# Fitting a helical minibinder to Mediator subunit 31

A surface that mixes aromatic rings with charged side chains asks two things of a binder: cover the greasy patches, and leave each nearby charge with either water or a partner. The surface here belongs to Mediator of RNA polymerase II transcription subunit 31 from Pezizales, and the binder is a two-helix design of 67 residues. All structures and outcomes are computed predictions, with no experiment behind them.

Target sequence: MAAQPQLLPQPTRTRLEIELEFVQCLANPFYLNYLAHTKVLDDERFIRYIEYLEYFRQPEYAKLLTYPVYSLRALTLLKQPRFRMDIANPGLAQEMVQQMVTSFLPAPRTPPPAKENGTAIANGAASVANSTST

Starting binder: MPLSEEEFDELVREIWRKHKPALEFQKRLRKIMKIVKKAFGLTEREAMFLHEIVALVEIRKILKEMQ

Predicted structure:
Amino acid sequence: MAAQPQLLPQPTRTRLEIELEFVQCLANPFYLNYLAHTKVLDDERFIRYIEYLEYFRQPEYAKLLTYPVYSLRALTLLKQPRFRMDIANPGLAQEMVQQMVTSFLPAPRTPPPAKENGTAIANGAASVANSTST
Amino acid sequence: MPLSEEEFDELVREIWRKHKPALEFQKRLRKIMKIVKKAFGLTEREAMFLHEIVALVEIRKILKEMQ
Repeated sequence: MAAQPQLLPQPTRTRLEIELEFVQCLANPFYLNYLAHTKVLDDERFIRYIEYLEYFRQPEYAKLLTYPVYSLRALTLLKQPRFRMDIANPGLAQEMVQQMVTSFLPAPRTPPPAKENGTAIANGAASVANSTST
Repeated sequence: MPLSEEEFDELVREIWRKHKPALEFQKRLRKIMKIVKKAFGLTEREAMFLHEIVALVEIRKILKEMQ
């Protein structure tokens, strides 16, 4: 442990790998709902652990995240007692999932559903090779 | 207030024991997605979109089975 109170030391490689996997799982609102139902969110040790995991906000660690926006959002939300109570509601988790899926889809001005592909309307968002998001 | 090394290790072991299938799935999915991205020539954004959709669907299914 460094002498500094910030506790932004570099974790060991094994610890980093474990924490990286865990923080990435936190991006999934269904997993957050499960944590609530298994009482993990009620454990004060978990809250201190979430505070410790804030080191992933540093650029050198954030770049390791597959979805830094959602993983780091989860760290912020989990520190709020209100969110920890609310996420036990599966409806909230489903709404958060819908928002995440919508955020990856292209804007509503995708090409019109002309005769180009009869099924492409359903797949249009998935087939857009668009570099403008993120 | 940092956790002590003992508290940290105990918490991590407890979480991994209880949630192992979901955590191991995410690890495997990340490895598989690197392969899929390369094999299909996906852009970073295409890979992220596919990864997120698969993760959202399959994690819910795995968590349901863990109950």

Each candidate carries mutations in the binder and is compared with the baseline, the best design so far.

## 1. Arg45 to Leu, Arg60 to Leu

On the binder's second helix, Arg45 has no lasting partner, while Arg60 lies against target Phe30. Once both become leucine, the binder is predicted to grip more loosely than the baseline. No reliable bound structure emerges, so the contacts cannot say which mutation is responsible.

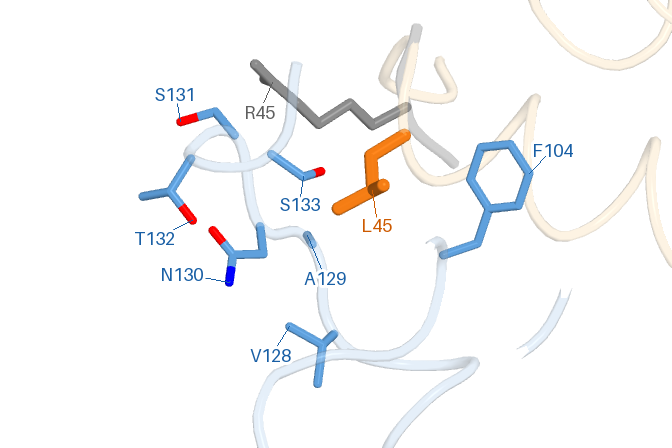
Arg45 to Leu, overlaid on the baseline pose near target Phe104 and Val128 through Ser133, with the old side chain gray, the new one orange and target residues blue. The close-ups each come from a single predicted structure, whose polar contacts are dashed; a bond that most other predictions lack is treated as absent in the text.

## 2. Glu46 to Asn

Binder Glu46, also on the second helix, makes no persistent contact. The change to asparagine hurts predicted binding and leaves the placement uncertain. No lost contact explains this, though asparagine's poor helix propensity may contribute.

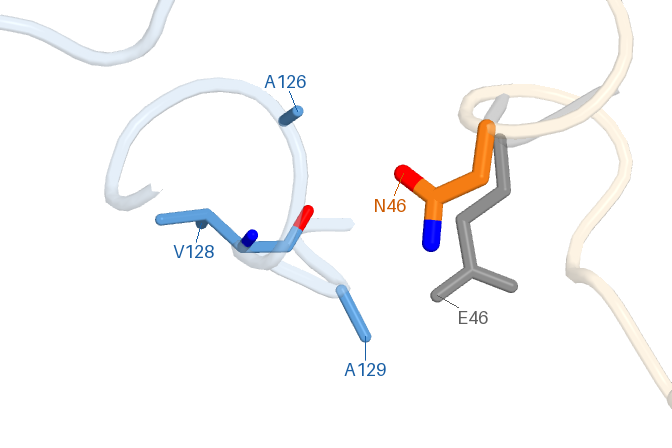
Glu46 to Asn, overlaid on the baseline pose near target Ala126, Val128 and Ala129.

## 3. Glu52 to Leu, Leu56 to Tyr

Midway along the second helix, Glu52 touches target Tyr67 and Phe104, and Leu56 touches target Val97. Modelled binding is essentially unchanged, so the baseline stands. Leu52 now meets target Asn28 and Met100, Tyr56 meets target Phe30, and binder His19 switches its hydrogen bond from target Tyr31 to Tyr34. The interface seems to trade contacts of similar worth.

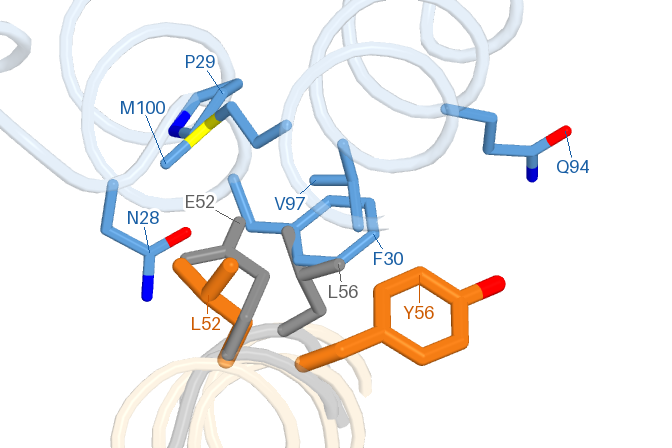
Glu52 to Leu and Leu56 to Tyr near target Asn28, Phe30, Val97 and Met100, with the old binder overlaid on the new pose.

## 4. Ala55 to Gln, Leu56 to Ile

Ala55 only grazes target Asn28, and its neighbour Leu56 rests on target Val97. The pair makes for a comparable binder in the prediction and is not kept. Gln55 reaches Asn28 and Ile56 adds target Phe30, but the extra packing apparently buys little.

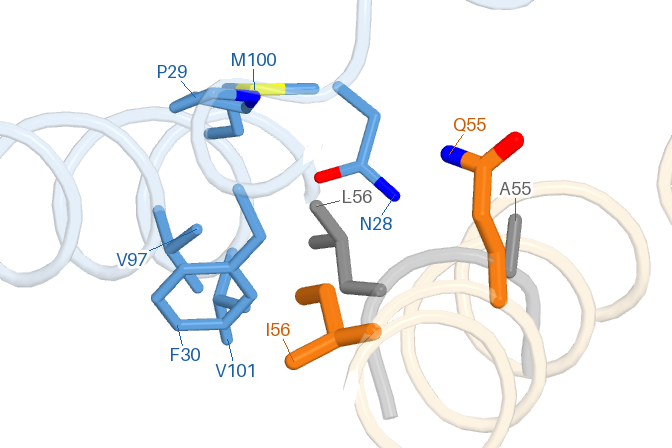
Ala55 to Gln and Leu56 to Ile beside target Asn28, Phe30 and Val97.

## 5. Leu56 to Val

Here Leu56 alone is shortened over target Val97. The computed interaction is largely unaffected, and leucine stays. Valine touches target Phe30 and Val97, while binder Arg45 gains hydrogen bonds to the target backbone at Ser103 and Leu105. Position 56 looks tolerant of side-chain size.

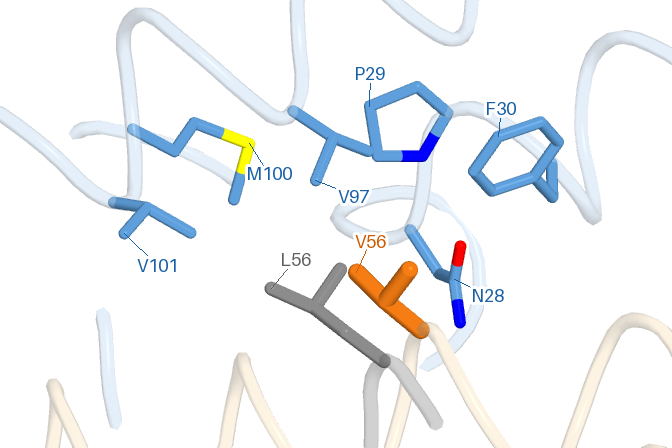
Leu56 to Val beside target Phe30, Val97 and Met100.

## 6. Glu14 to Asp

Glu14, on the first helix, forms a salt bridge with target Arg45. The predicted verdict on aspartate is neutral, leaving the baseline in place. The shorter acid loses steady contact, which suggests that this bridge contributes little.

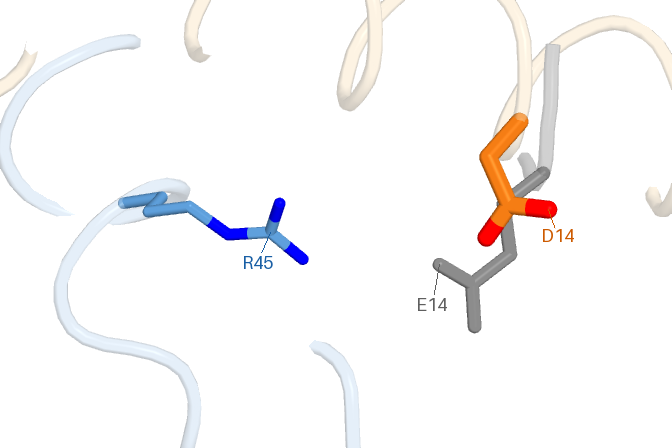
Glu14 to Asp opposite target Arg45.

## 7. Glu14 to Lys, Phe49 to Leu

This candidate reverses the charge facing target Arg45 and removes the second-helix ring lying on target Phe104 and Leu105. The expected grip is looser than the baseline's, with no dependable pose. Charge repulsion and lost aromatic packing are both plausible causes.

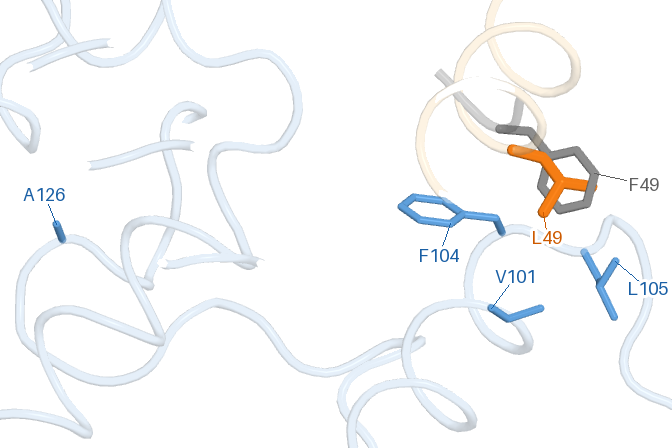
Phe49 to Leu near target Val101, Phe104 and Leu105.

## 8. Glu5 to Tyr, Met48 to His

Glu5, early in the first helix, pairs with target Arg15. Met48, on the second, contacts target Tyr67 and Phe104 and makes a backbone hydrogen bond to the tyrosine. The double change hurts predicted binding. The complex is too uncertain to inspect, but losing either the ion pair or methionine's flexible packing could account for it.

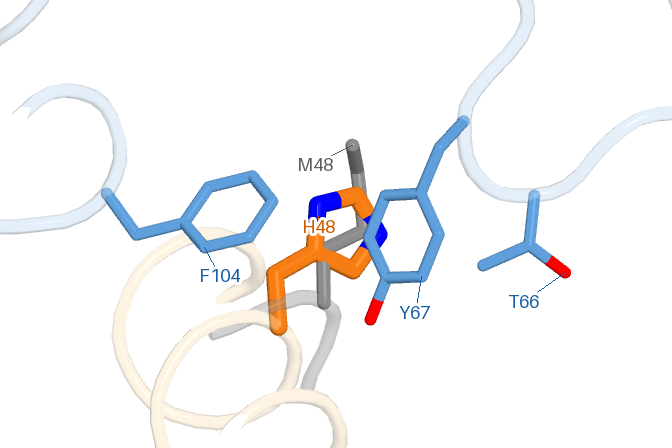
Met48 to His near target Thr66, Tyr67 and Phe104.

## 9. Arg30 to Glu

Arg30 extends from the first helix into a salt bridge with target Glu21. With glutamate there, modelled binding deteriorates. No convincing pose remains, probably because two acids now face each other.

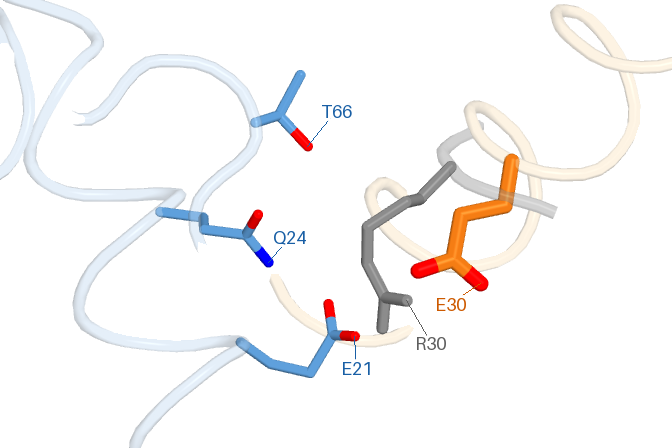
Arg30 to Glu, overlaid on the baseline pose near target Glu21, Gln24 and Thr66.

## 10. Leu23 to Tyr

Leu23, on the first helix, sits against target Phe22 and Cys25. Tyrosine makes for a worse predicted binder, without a well-defined placement. The site may lack room for a rigid ring or a partner for its hydroxyl.

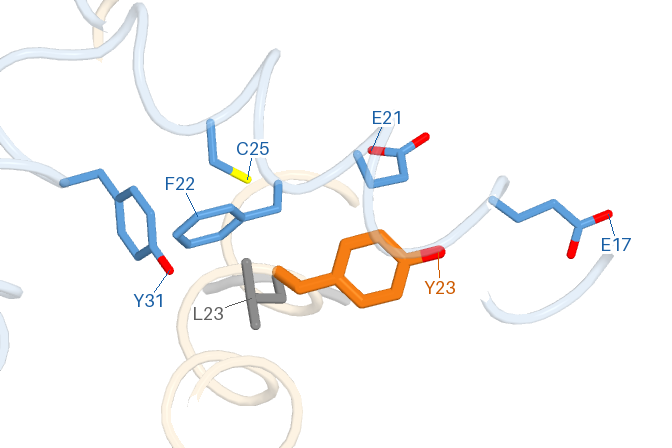
Leu23 to Tyr beside target Glu21, Phe22 and Cys25.

## 11. Ile15 to His

Two turns earlier, Ile15 nestles against target Phe22 and Phe46. With histidine, the computed interaction suffers. The new contacts cannot be assigned, but a polar imidazole is probably costly to bury between phenyl rings.

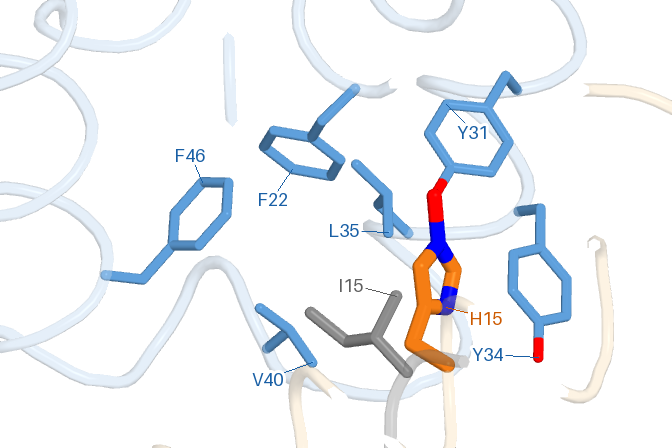
Ile15 to His among target Phe22, Tyr31, Leu35 and Phe46.

## 12. Arg45 to Glu, Leu63 to Val

Binder Arg45 has no stable contact, and Leu63, late in the second helix, touches target Tyr31 and Tyr34. The prediction comes out neutral, so the starting design remains the baseline. Glu45 is likewise unengaged and Val63 retains both tyrosines, which may be why the pair is tolerated despite shifting contacts elsewhere.

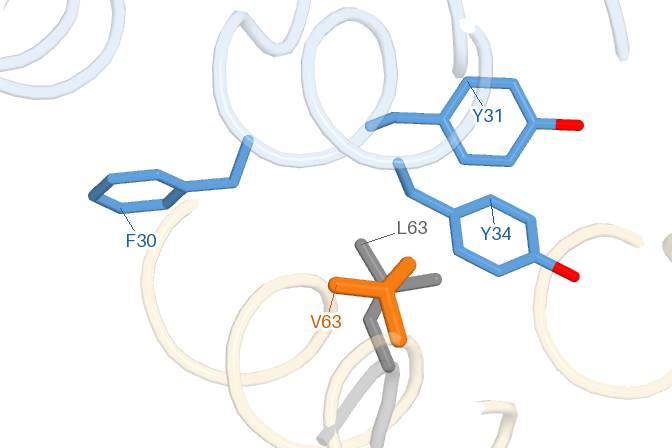
Leu63 to Val beside target Phe30, Tyr31 and Tyr34.

## 13. His19 to Tyr, Met48 to Leu

His19, on the first helix, hydrogen-bonds to target Tyr31 and also touches Tyr34 and Leu35. Met48 lies on target Tyr67 and Phe104. Once both are replaced, the binder is predicted to hold more loosely, and its position becomes unreliable. Tyrosine may crowd the histidine site, although the leucine could equally be responsible.

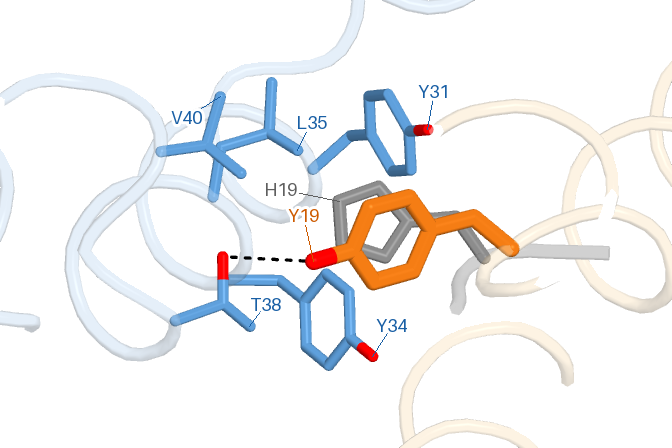
His19 to Tyr near target Tyr31, Tyr34 and Leu35.

## 14. Phe8 to Ile, Trp16 to Tyr

On the first helix, Phe8 merely brushes target Arg15, Tyr49 and Tyr52, while Trp16 covers target Ile18 and Glu21. The change helps predicted binding, and both mutations enter the baseline.

Ile8 settles against target Arg15 and Tyr52, and Tyr16 keeps Ile18. Between them, binder Val12 gains target Arg15, Ile18 and Glu19, though some contacts lapse, including binder Ile15 with target Phe46. Smaller side chains may let this stretch of helix sit closer, but neither mutation can be credited alone.

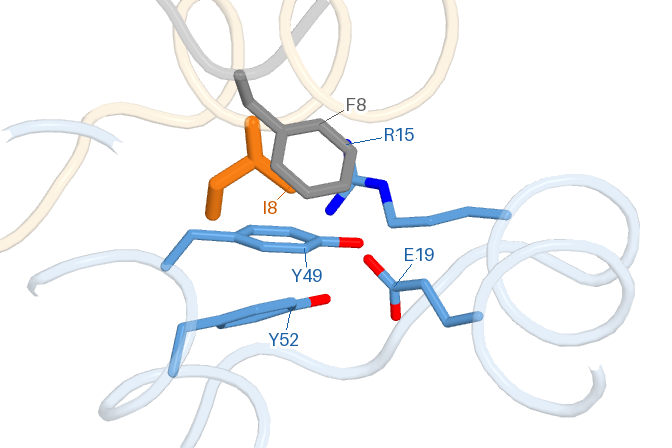
Phe8 to Ile among target Arg15, Glu19, Tyr49 and Tyr52.

## 15. Ala22 to Val

Ala22, on the first helix, scarcely reaches target Cys25. With valine, modelled binding improves greatly, and this becomes the baseline. Val22 now packs against the cysteine, probably filling a gap with its two extra methyl groups. The second helix adjusts too: Leu63 gains target Phe30, Leu56 leaves target Asn28, and Glu52 loses a backbone hydrogen bond to target Tyr67.

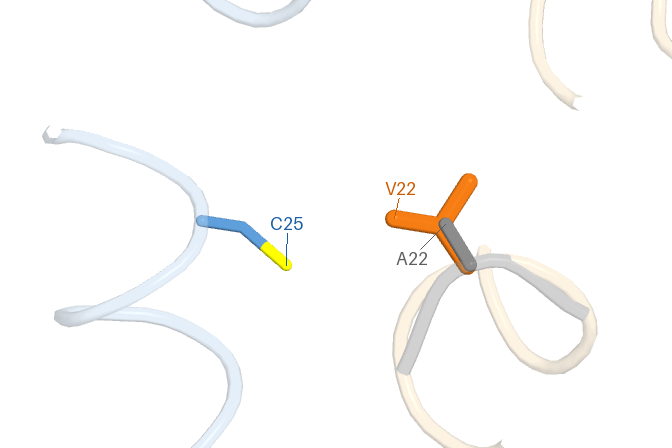
Ala22 to Val opposite target Cys25.

## 16. Met48 to Gln, Glu52 to Leu

In this baseline, Met48 touches target Tyr67 and Phe104, and Glu52 lies on target Met100 and Phe104. The predicted interaction benefits, and both mutations are carried forward.

Gln48 keeps Phe104 and hydrogen-bonds to the backbone of target Thr66. Leu52 contacts target Tyr67, Met100 and Phe104, a greasy patch that should suit it better than a carboxylate. Still, Leu52 brought no gain alongside Tyr56 in candidate 3, so the benefit may depend on Gln48 or on the changed context.

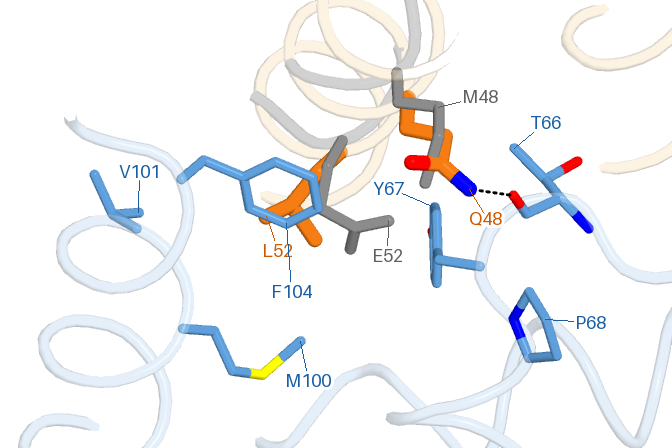
Met48 to Gln and Glu52 to Leu near target Thr66, Tyr67, Met100 and Phe104.

## 17. Leu52 to Ile

Leu52, against target Tyr67, Met100 and Phe104, is exchanged for its isomer. The computed result is a draw, and leucine stays. Isoleucine keeps the same partners, although binder Phe49 loses target Val101. Branching seems to matter little here.

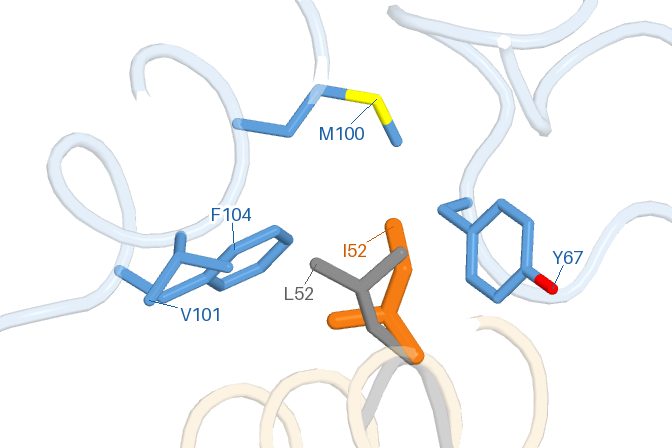
Leu52 to Ile beside target Tyr67, Met100, Val101 and Phe104.

## 18. Ile15 to Val, Arg30 to Val

Ile15 now rests on target Phe22 and Tyr49, and Arg30 still pairs with target Glu21. The predicted verdict is a large loss, and neither mutation is kept. Val15 holds only Phe22, while Val30 gives up the salt bridge and just skims target Gln24 and Thr66. New backbone hydrogen bonds elsewhere do not compensate. An important bridge would fit candidate 9, but the thinner packing at position 15 may share the blame.

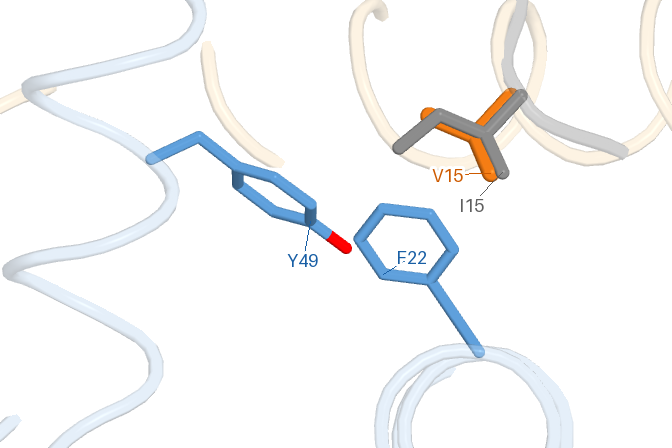
Ile15 to Val beside target Phe22 and Tyr49.

## What this target wants from a binder

The best design is candidate 16, carrying Ile8, Tyr16, Val22, Gln48 and Leu52. It ranks far above the start in predicted binding, with a confidently modelled interface.

Final binder: MPLSEEEIDELVREIYRKHKPVLEFQKRLRKIMKIVKKAFGLTEREAQFLHLIVALVEIRKILKEMQ

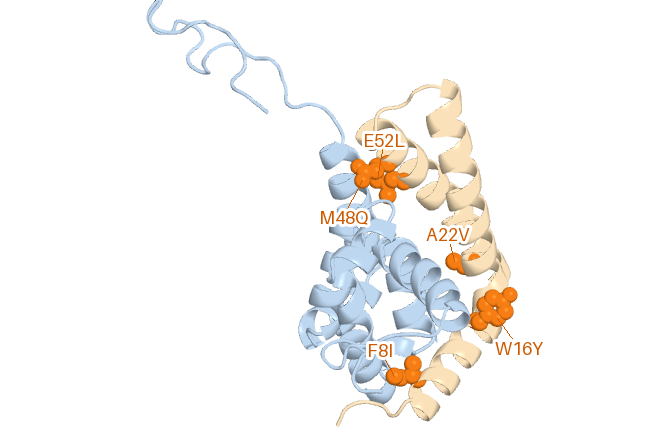
The final complex, with the target pale blue, the binder pale orange and side chains that differ from the start as orange spheres.

Along the binder's first helix, the predictions favor closely fitted aliphatic side chains: Val22 on target Cys25, the clearest single gain, with Ile15 and Leu23 on target Phe22. Ile8 and Tyr16 are favored as a pair. The best design also keeps binder His19 bonded to target Tyr31, Arg30 opposite target Glu21, and Glu5 and Asp9 opposite target Arg15.

On the second helix, they favor Gln48 and Leu52 together, an amide for the backbone of target Thr66 and a hydrophobe for target Tyr67, Met100 and Phe104, with binder Phe49 alongside. Binder positions 56 and 63 tolerate smaller hydrophobes, and position 14 a shorter acid.

The predictions argue against histidine at binder position 15, tyrosine at 23, an acid at 30 and asparagine at 46, and strongly against shrinking 15 and 30 to valine together.